# VH/VL binder against the polymerase V autoproteolytic subunit

## The starting design and how it sat

The target was the autoproteolytic subunit of translesion error-prone DNA polymerase V from Bacteroidota, possibly one domain of it. The binder was an antibody Fv, a VH paired with a VL. All structures and binding outcomes on this page were computed, not measured in a laboratory, and whether any of these designs really binds is unknown. Residues are numbered sequentially along each chain, not by an antibody scheme.

Target sequence: MEEALKRRVLDIALPFVNTSIPAGFPTPALDYQEEEIDLSRILQPNPNSSFIIKVKGDSMTDANIPDGCMAVVDRSIRPGTGDIIVAALNGEYTVKRLVKAGRSWVLHPENAFYKPIVITEDCDFQVWGVVTAVIVDMRK

Starting design: VH: EVQLVQSGAEVKKPGASVKVSCKASGFRFTSGHIHWVRQRPGQGLEWIGWIETGKGKTMFDPKFQGKARITVDASISTAYLELSRLRSDDTAVYYCSRNQLLYWGQGTLVTVSS VL: AVVMTQTPLSLPVTLGQPASISCKSSQSLLLGGDVYDLNWFQQRPGQSPKRLIYLNTVRDSGVPDRFSGSGSGTDFTLKISRVEAEDLGVYYCWQTYDPVRTFGQGTKLEIK

Backbone model:
């Protein structure tokens, strides 16, 4: 049986990647076999281009993205101003709001403690995808 | 929708204290910051400080250090501004705000008179 | 602390005409490139303030495109391309570069 269970409206499971750093999509076999997330109908306009990461840090708390939550990221969406993105900046990944300010792109935190980061031509900057949903564990 | 609803007007005598409340809804209260801003009659806006609602860390303008105290009660999604040793020039509207002053409460008039 | 100085403090205007409000900081607010950590607020009579612009040039959602922010170094400008009656009130600049935030004194926009 091909994975035995075909997609259904209520049963579509997203692959779960149990790492915080997919540079390109990790193989499903490492984390997929025993884990299913039954939120696929809410979260996946584009299931073949979407993956889940665990958010580390508190720079997006005013946007209701706390440390330790999960983010659904869609690689197929071209990022634009106002989008929340996952990106690599100078060797480190980050989750920020992307904002066009004048002629510059800015990684804007949603936390008053942190300063915005202006993207310059000297930055090693790569967008991994656009955050389309966030999952917060409310029991903690 | 983000809402910030403040407590009603207060009348106090010099030397007293006042505690203004700011009840939040429409967002996760223990995420982010609540700011307080003062506006004295006929005057401009003055930033007082903020509190990080989850961890309780605060930042103040030095001129309010020791005058203002900012606290939270997360169980009822409420932030407080407490002002001590009130003087007549503390008469003002006090606003709470969120997200680098994007969302504002309606303001609370505190009147200090003998 | 960063001192923010607005000019003029009162600006008489004619509806339909442009208006320009100046704000000068005592220190650089530069974050990098052409981006400055400066904000503009509007307060209509009897209302809470409303943020119009952040990062010097970025309008908040729902802010009409007749409002624009510009400037460099320590000199910043809010422009209204065509003043409407709903634009009357007081405008404030506010810097967020320094951990201690500070407002300008305000500029009252009023009919001639």
């Amino acid at each position: 049986m091909e994975e035995a269970l075909k997609r259904r409206v209520l049963d579509i499971a997203l692959p779960f990647v149990n790492t915080s750093i997919p540079a390109g999509f990790p193989t499903p076999a490492l984390d997929y076999q025993e884990e299913e997330i039954d939120l696929s109908r809410i979260l996946q306009p584009n299931p073949n281009s979407s993956f889940i990461i665990k958010v580390k840090g508190d720079s997006m708390t005013d946007a209701n993205i706390p440390d330790g939550c999960m983010a659904v990221v869609d690689r197929s969406i071209r990022p634009g101003t106002g989008d929340i993105i996952v990106a690599a900046l100078n060797g480190e990944y980050t989750v920020k709001r992307l904002v066009k300010a004048g002629r510059s792109w800015v990684l804007h935190p949603e936390n008053a403690f942190y300063k915005p980061i202006v993207i310059t031509e000297d930055c090693d900057f790569q967008v991994w995808g656009v955050v389309t949903a966030v999952i917060v564990d409310m029991r903690k | 929708e983000v809402q910030l609803v403040q407590s009603g007007a207060e009348v106090k005598k010099p030397g007293a204290s006042v505690k203004v409340s700011c009840k939040a809804s429409g967002f996760r209260f223990t995420s982010g910051h609540i700011h307080w801003v003062r506006q004295r009659p006929g005057q401009g806006l003055e930033w007082i400080g903020w509190i990080e609602t989850g961890k309780g860390k605060t930042m103040f303008d030095p001129k309010f250090q020791g005058k203002a105290r900012i606290t939270v009660d997360a169980s009822i999604s409420t932030a407080y501004l407490e002002l001590s040793r009130l003087r007549s020039d503390d008469t003002a509207v006090y606003y709470c705000s969120r997200n680098q002053l994007l969302y504002w409460g309606q303001g609370t008039l505190v009147t200090v008179s003998s | 602390a960063v001192v923010m100085t607005q000019t003029p403090l009162s600006l008489p205007v004619t509806l339909g005409q442009p208006a320009s409000i100046s704000c000068k900081s005592s220190q650089s607010l530069l974050l990098g490139g052409d981006v400055y950590d400066l904000n503009w607020f509007q307060q209509r009579p009897g209302q809470s303030p409303k943020r119009l612009i952040y990062l010097n040039t970025v309008r908040d959602s729902g802010v009409p495109d007749r409002f624009s922010g510009s400037g460099s170094g320590t000199d910043f400008t809010l422009k209204i391309s065509r003043v409407e009656a709903e634009d009357l009130g007081v405008y404030y600049c506010w810097q967020t570069y320094d951990p201690v935030r500070t407002f300008g004194q305000g500029t009252k926009l009023e009919i001639k």

VH covered the target's D58–P66 loop and reached A112 and F113. Its R98 formed a salt bridge with target D62, and K55 formed one with D58, although E52 placed a like charge near D58. R28 rested against P66, S31 against T61, and W50 against F113. The backbones of G32 and H33 hydrogen-bonded to T61 and D62.

VL took the neighboring strands. V35, Y54, L55 and V58 lay over a largely nonpolar surface that included target V99, A101, V106, H108, P116 and V118. D34 engaged R103 and S104, while Y97 and R101 held K115 and A112.

## CDR-H3 and the K115 edge

The first mutant carried Q100E in CDR-H3 of VH. Q100 had lain against target A112. The sequence containing Q100E was predicted to bind with about unchanged tightness, so the parent stayed as it was. E100 still touched A112, and neighboring VH N99 gained a hydrogen bond to target E110. A small nonpolar residue like A112 probably had little to distinguish glutamine from glutamate.

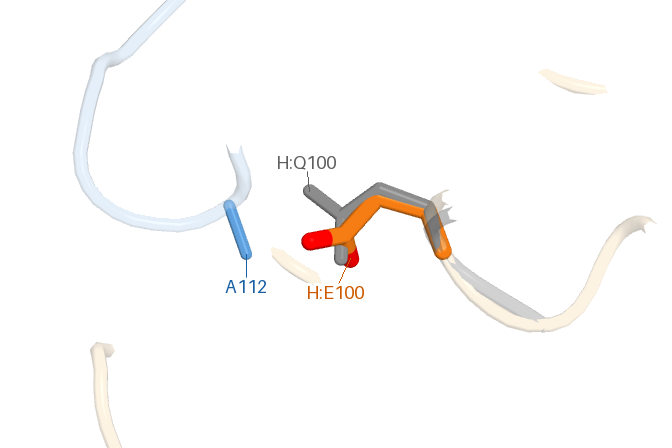
Close-up of VH Q100E near target A112, with the old side chain gray, the new one orange and the target blue. The close-ups each come from a single predicted structure, whose polar contacts are dashed; the text goes by what most predictions agree on, which may be fewer bonds.

The next mutant paired VH E52T, in CDR-H2, with VL Y97E, in CDR-L3. E52 had sat near the like-charged D58 of the target, and the backbone of Y97 had hydrogen-bonded to K115. With E52T and Y97E introduced together, the predicted verdict for binding was impairment, and neither was kept. T52 had no steady target contact, while E97 kept the backbone bond and added a salt bridge with K115. The contacts did not explain the loss, since a repulsion had gone and an attraction had appeared.

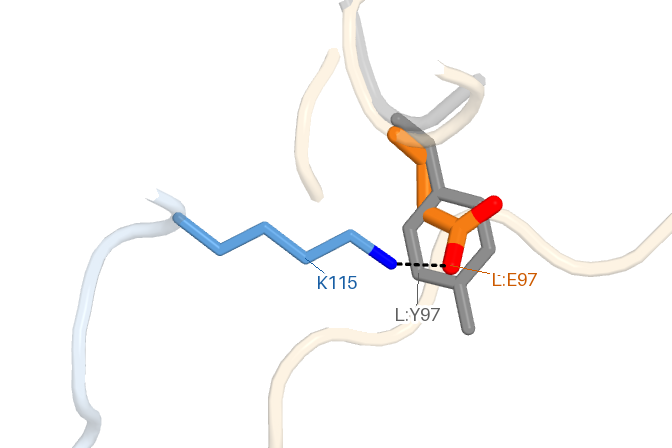
Close-up of VL Y97E beside target K115.

## The VL nonpolar patch and the D62–N64 loop

Two VL mutations came next, G32D in CDR-L1 and L55P in CDR-L2. G32 had only grazed target V118, whereas L55 had been buried against V99, A101, V106, H108 and P116. The modeled complex suggested that the pair loosened binding greatly versus the parent, which was retained. Neither new side chain could be placed reliably. Proline's smaller, more rigid side chain may have filled the patch poorly, but the pair did not show how much each mutation cost.

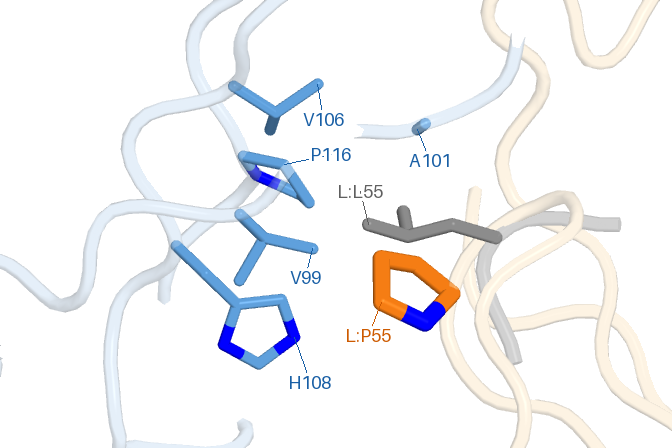
Close-up of VL L55P at target V99, A101, V106, H108 and P116.

In CDR-H1 of VH, R28I was combined with H33N. R28 had rested on target P66; H33 had touched A112 and hydrogen-bonded to D62 through its backbone. With R28I and H33N in place, the target was predicted to be engaged better than by the parent, and both mutations were carried forward. I28 lay against N64, P66 and V136, with a backbone hydrogen bond to N64. N33 kept the backbone bond to D62 and gained a hydrogen bond to N111 in place of the A112 contact. Isoleucine probably suited the nonpolar P66 and V136 better than arginine did, though the gain belonged to the pair.

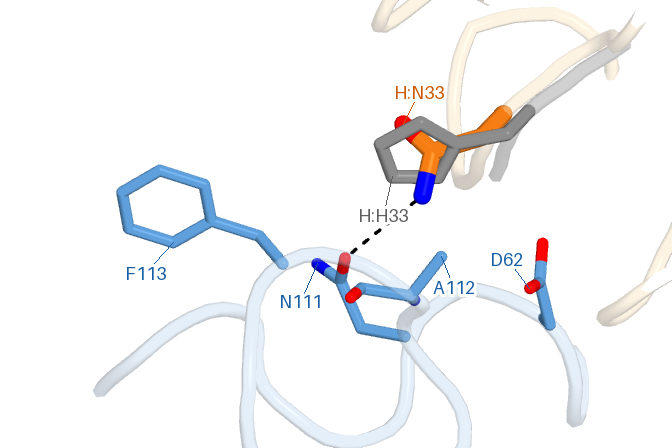
Close-up of VH H33N with target D62, N111, A112 and F113.

On this new parent, VH R98N was joined by VL L55V. R98 had formed a salt bridge with target D62 and a hydrogen bond to the backbone of T61, and L55 still covered the nonpolar patch. R98N and L55V, applied together, yielded a much looser predicted binder, and the parent was unchanged. N98 had no steady target contact, and V55 made only slight contact with A101, H108 and P116. Nearby, the backbone bonds from G32 to T61 and from N33 to D62 also disappeared. Lost charge pairing and reduced nonpolar cover could both have contributed; this mutant could not separate them.

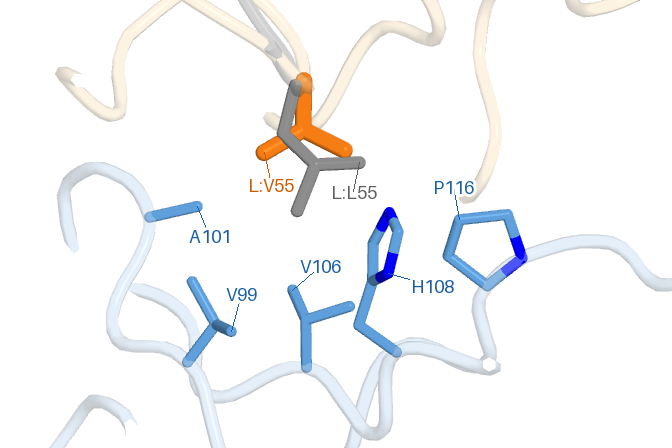
Close-up of VL L55V at target V99, A101, V106, H108 and P116.

## CDR-L3, CDR-L1 and the A112–F113 loop

VL Y97R was then tested alone, at the position whose backbone had bonded to target K115. The predicted status of Y97R was affinity about retained from the parent, and the mutation was not adopted. R97 brought a like charge close to K115, and the backbone bond was no longer seen. That should have been unfavorable, so the contacts did not explain the flat result.

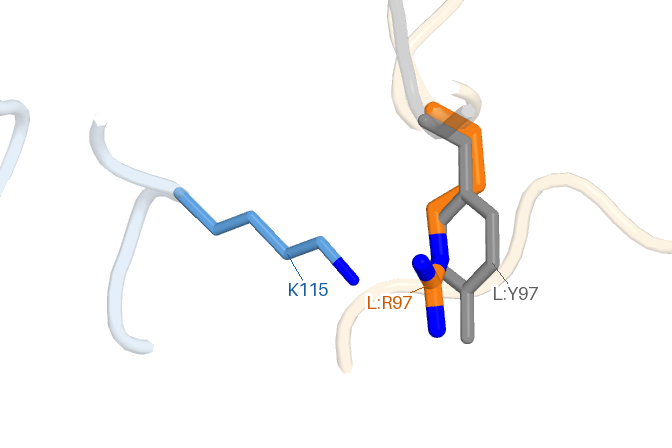
Close-up of VL Y97R beside target K115.

VL G33D followed in CDR-L1, where G33 had made only marginal contact with target S104 and V118. The sequence containing G33D was predicted to bind about as tightly as the parent, which stayed in place. D33 settled against V118. A charged side chain probably gained little from a nonpolar valine.

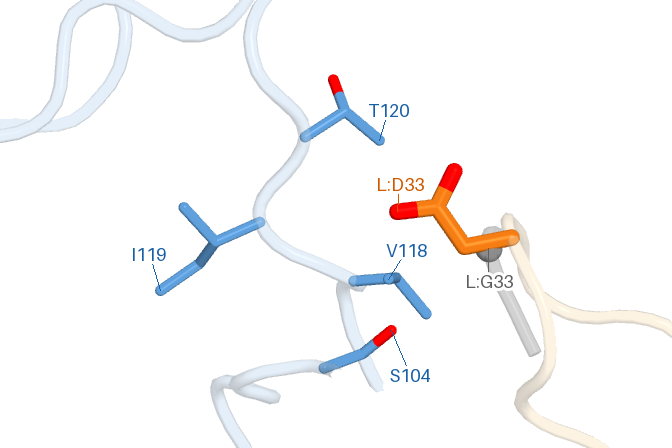
Close-up of VL G33D near target S104, V118, I119 and T120.

The following mutant combined N33H and N99T, both in VH. N33 had hydrogen-bonded to target N111 and, through its backbone, to D62; N99 had lain against D62. With both introduced, the predicted verdict was essentially no change, and the parent kept its asparagines. H33 retained the backbone bond and returned to A112, while T99 only brushed D62 and E110. R98 gained a hydrogen bond to the backbone of D62, but W50 lost its contact with F113. These gains and losses may have roughly offset one another.

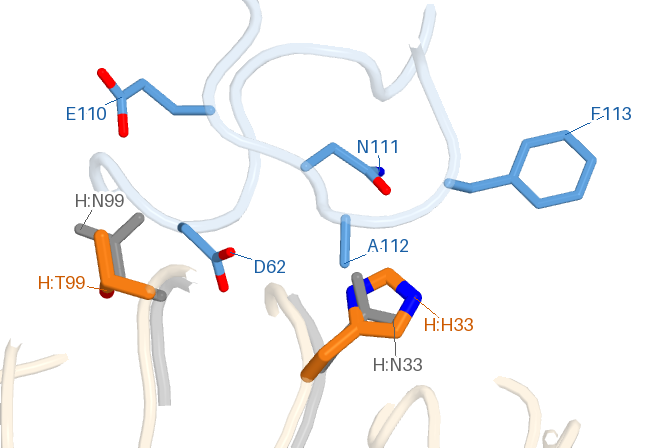
Close-up of VH N33H and N99T with target D62, E110, N111, A112 and F113.

VL P99Q, in CDR-L3, replaced a proline with no steady target contact. The modeled complex suggested that P99Q tightened binding versus the parent, so Q99 was carried forward. Q99 made only light contact with target F113, and VH G32 lost its backbone bond to T61. Contacts this slight did not account for the gain.

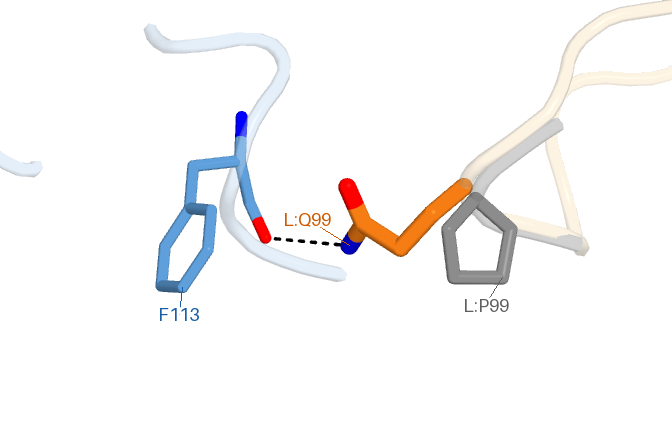
Close-up of VL P99Q near target F113.

Two VL mutations, D34G and Q99L, were then made together. D34 had hydrogen-bonded to target S104 and the backbone of R103, and Q99 had lightly touched F113. With both in place, the target was predicted to be engaged about as well as by the parent, which was kept. G34 lost its steady contacts and T57 its bond to the backbone of G102, but L99 lay more fully against F113 and the backbone of G33 bonded to S104. Added nonpolar contact may have offset the lost polar contacts.

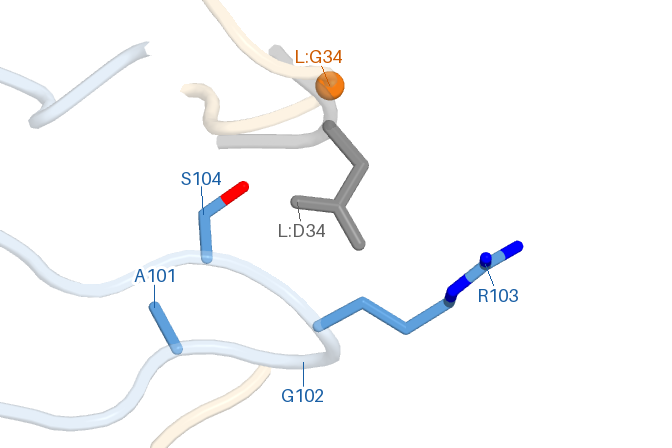
Close-up of VL D34G near target A101, G102, R103 and S104.

## CDR-H1 over the T61–P66 loop

VH I28Y and G32S came next. I28 had touched target N64 and V136 and made a backbone bond to N64; G32 had grazed T61 and D62. I28Y and G32S, applied together, yielded a predicted binder about equivalent to the parent, and were not kept. Y28 preserved the backbone bond and reached P66, V136 and M138, while S32 stayed at the margin of D62. Tyrosine's aromatic ring probably substituted for isoleucine's nonpolar contact.

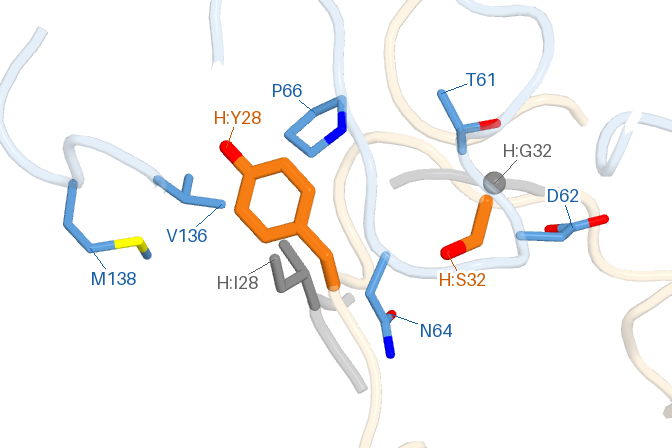
Close-up of VH I28Y and G32S with target T61, D62, N64, P66, V136 and M138.

Lysine was then placed on both chains, as VH S31K and VL G32K. S31 had rested on target T61 and hydrogen-bonded to its backbone, and VL G32 had only skimmed V118. The predicted status of the pair was affinity diminished versus the parent, and neither was adopted. VL K32 formed a salt bridge with D122 and a hydrogen bond to T120, yet VH K31 made only weak contact with T61 and D62, and I28 lost its contacts with N64 and V136. The disruption in CDR-H1 may have outweighed the new VL contacts, but the mutations were not separated.

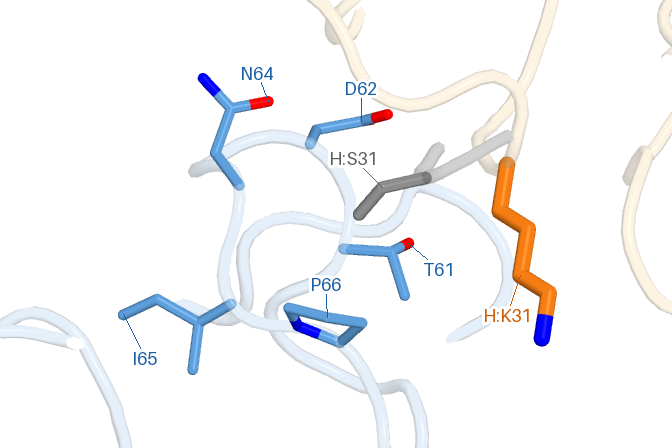
Close-up of VH S31K near target T61, D62, N64, I65 and P66.

VH N33H then returned, this time with VL G33N. VH N33 had bonded to target N111, and VL G33 had made slight contact with S104 and V118. The sequence containing both mutations was predicted to bind more tightly, and both were carried forward, restoring the starting histidine in VH. H33 touched A112 and kept its backbone bond to D62. VL N33 hydrogen-bonded to S104 and the backbone of I119 and rested on V118. Its polar, uncharged side chain probably suited this mixed surface, though the result belonged to the pair.

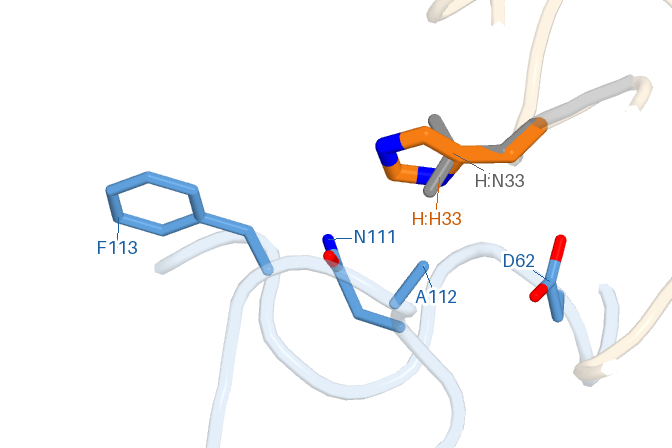
Close-up of VH N33H with target D62, N111, A112 and F113.

VH G26S changed a glycine that had come only marginally near target N64. If G26S was introduced, the predicted verdict was about no change, and the parent stayed. S26 made no steady contact. Nearby, N99 exchanged its bond to E110 for one to the backbone of D62, while R98 lost its own backbone bond there. A small residue at the rim probably had little influence.

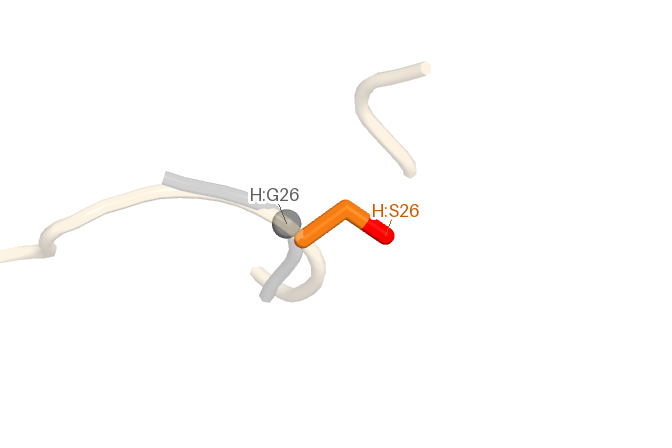
Close-up of VH G26S, with no target residue close enough to be drawn.

## D62 and the V99–A101 strand

VH R98N was tested alone. R98 had formed a salt bridge with target D62 and a hydrogen bond to its backbone. The modeled complex suggested that R98N loosened binding greatly versus the parent, which was retained. N98 had no steady contact; W50 and Q100 left A112, and N99 lost its bond to E110. New hydrogen bonds from H33 to D62 and N111 did not compensate. Neutral asparagine probably could not replace arginine's charge opposite D62.

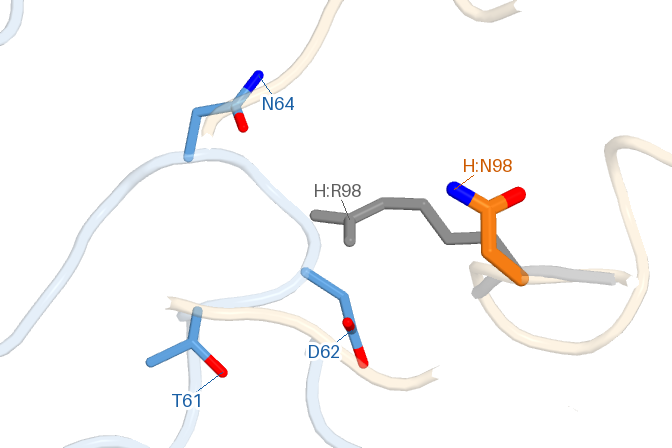
Close-up of VH R98N near target T61, D62 and N64.

The last mutant joined VH G32A with VL V58Y. G32 had grazed target T61 and D62, and V58 had covered V99 and A101. With both in place, the target was predicted to be engaged worse than by the parent, so neither was kept. Y58 hydrogen-bonded to T81 and still touched V99 but left A101, while VH K55 lost its salt bridge with D58. That lost charge pairing may have contributed, but the two mutations were not separated.

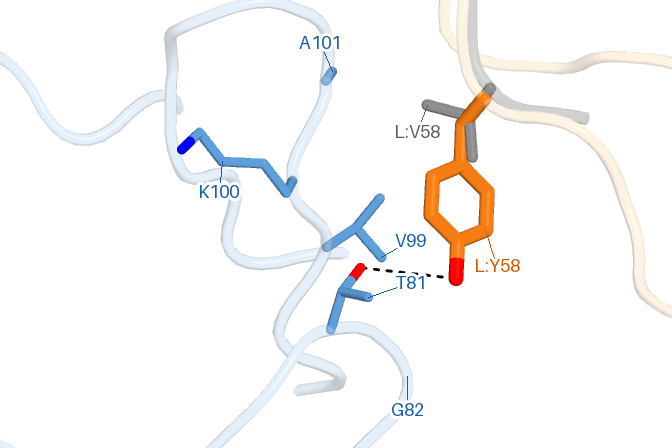
Close-up of VL V58Y near target T81, G82, V99, K100 and A101.

## The final complex

The best design overall was therefore the parent that included VL G33N. It differed from the starting design by VH R28I and VL G33N and P99Q, and its predicted binding was far better.

Final design: VH: EVQLVQSGAEVKKPGASVKVSCKASGFIFTSGHIHWVRQRPGQGLEWIGWIETGKGKTMFDPKFQGKARITVDASISTAYLELSRLRSDDTAVYYCSRNQLLYWGQGTLVTVSS VL: AVVMTQTPLSLPVTLGQPASISCKSSQSLLLGNDVYDLNWFQQRPGQSPKRLIYLNTVRDSGVPDRFSGSGSGTDFTLKISRVEAEDLGVYYCWQTYDQVRTFGQGTKLEIK

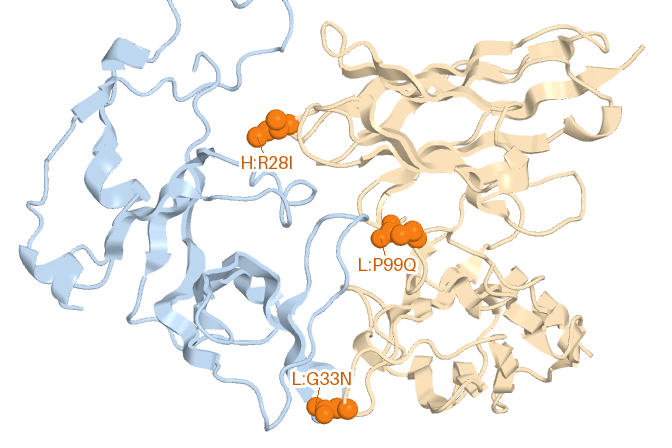
The whole final complex, with the target pale blue, the binder pale orange and the side chains that differ from the start shown as orange spheres.

## What this target wants from a binder

The predictions most clearly favored a positive charge opposite target D62. VH R98 filled that role, and losing it alone was very costly. Near T61, a small polar residue such as VH S31 looked preferable to lysine, though lysine was tested only alongside a VL change.

Beside N64, P66 and V136, VH position 28 appeared to favor a nonpolar or aromatic side chain. Isoleucine arrived in an improving pair and tyrosine held level in another, so neither was proven alone. VH position 33 accepted histidine or asparagine.

On the VL side, the patch around V99, A101, V106, H108 and P116 seemed to call for snug nonpolar cover. L55 and V58 provided it, and their replacements appeared only in losing pairs; the L55V pair also contained the damaging R98N. Near S104, V118 and I119, asparagine at VL 33 looked promising, whereas aspartate alone brought no gain.

Glutamine at VL 99, near F113, was favored on its own over proline, for reasons the contacts left unclear. VL position 97 tolerated arginine despite K115, so an added charge there was no dependable route to improvement. The main things to avoid were giving up the charge at D62 and, with less certainty, disturbing the nonpolar patch or crowding CDR-H1.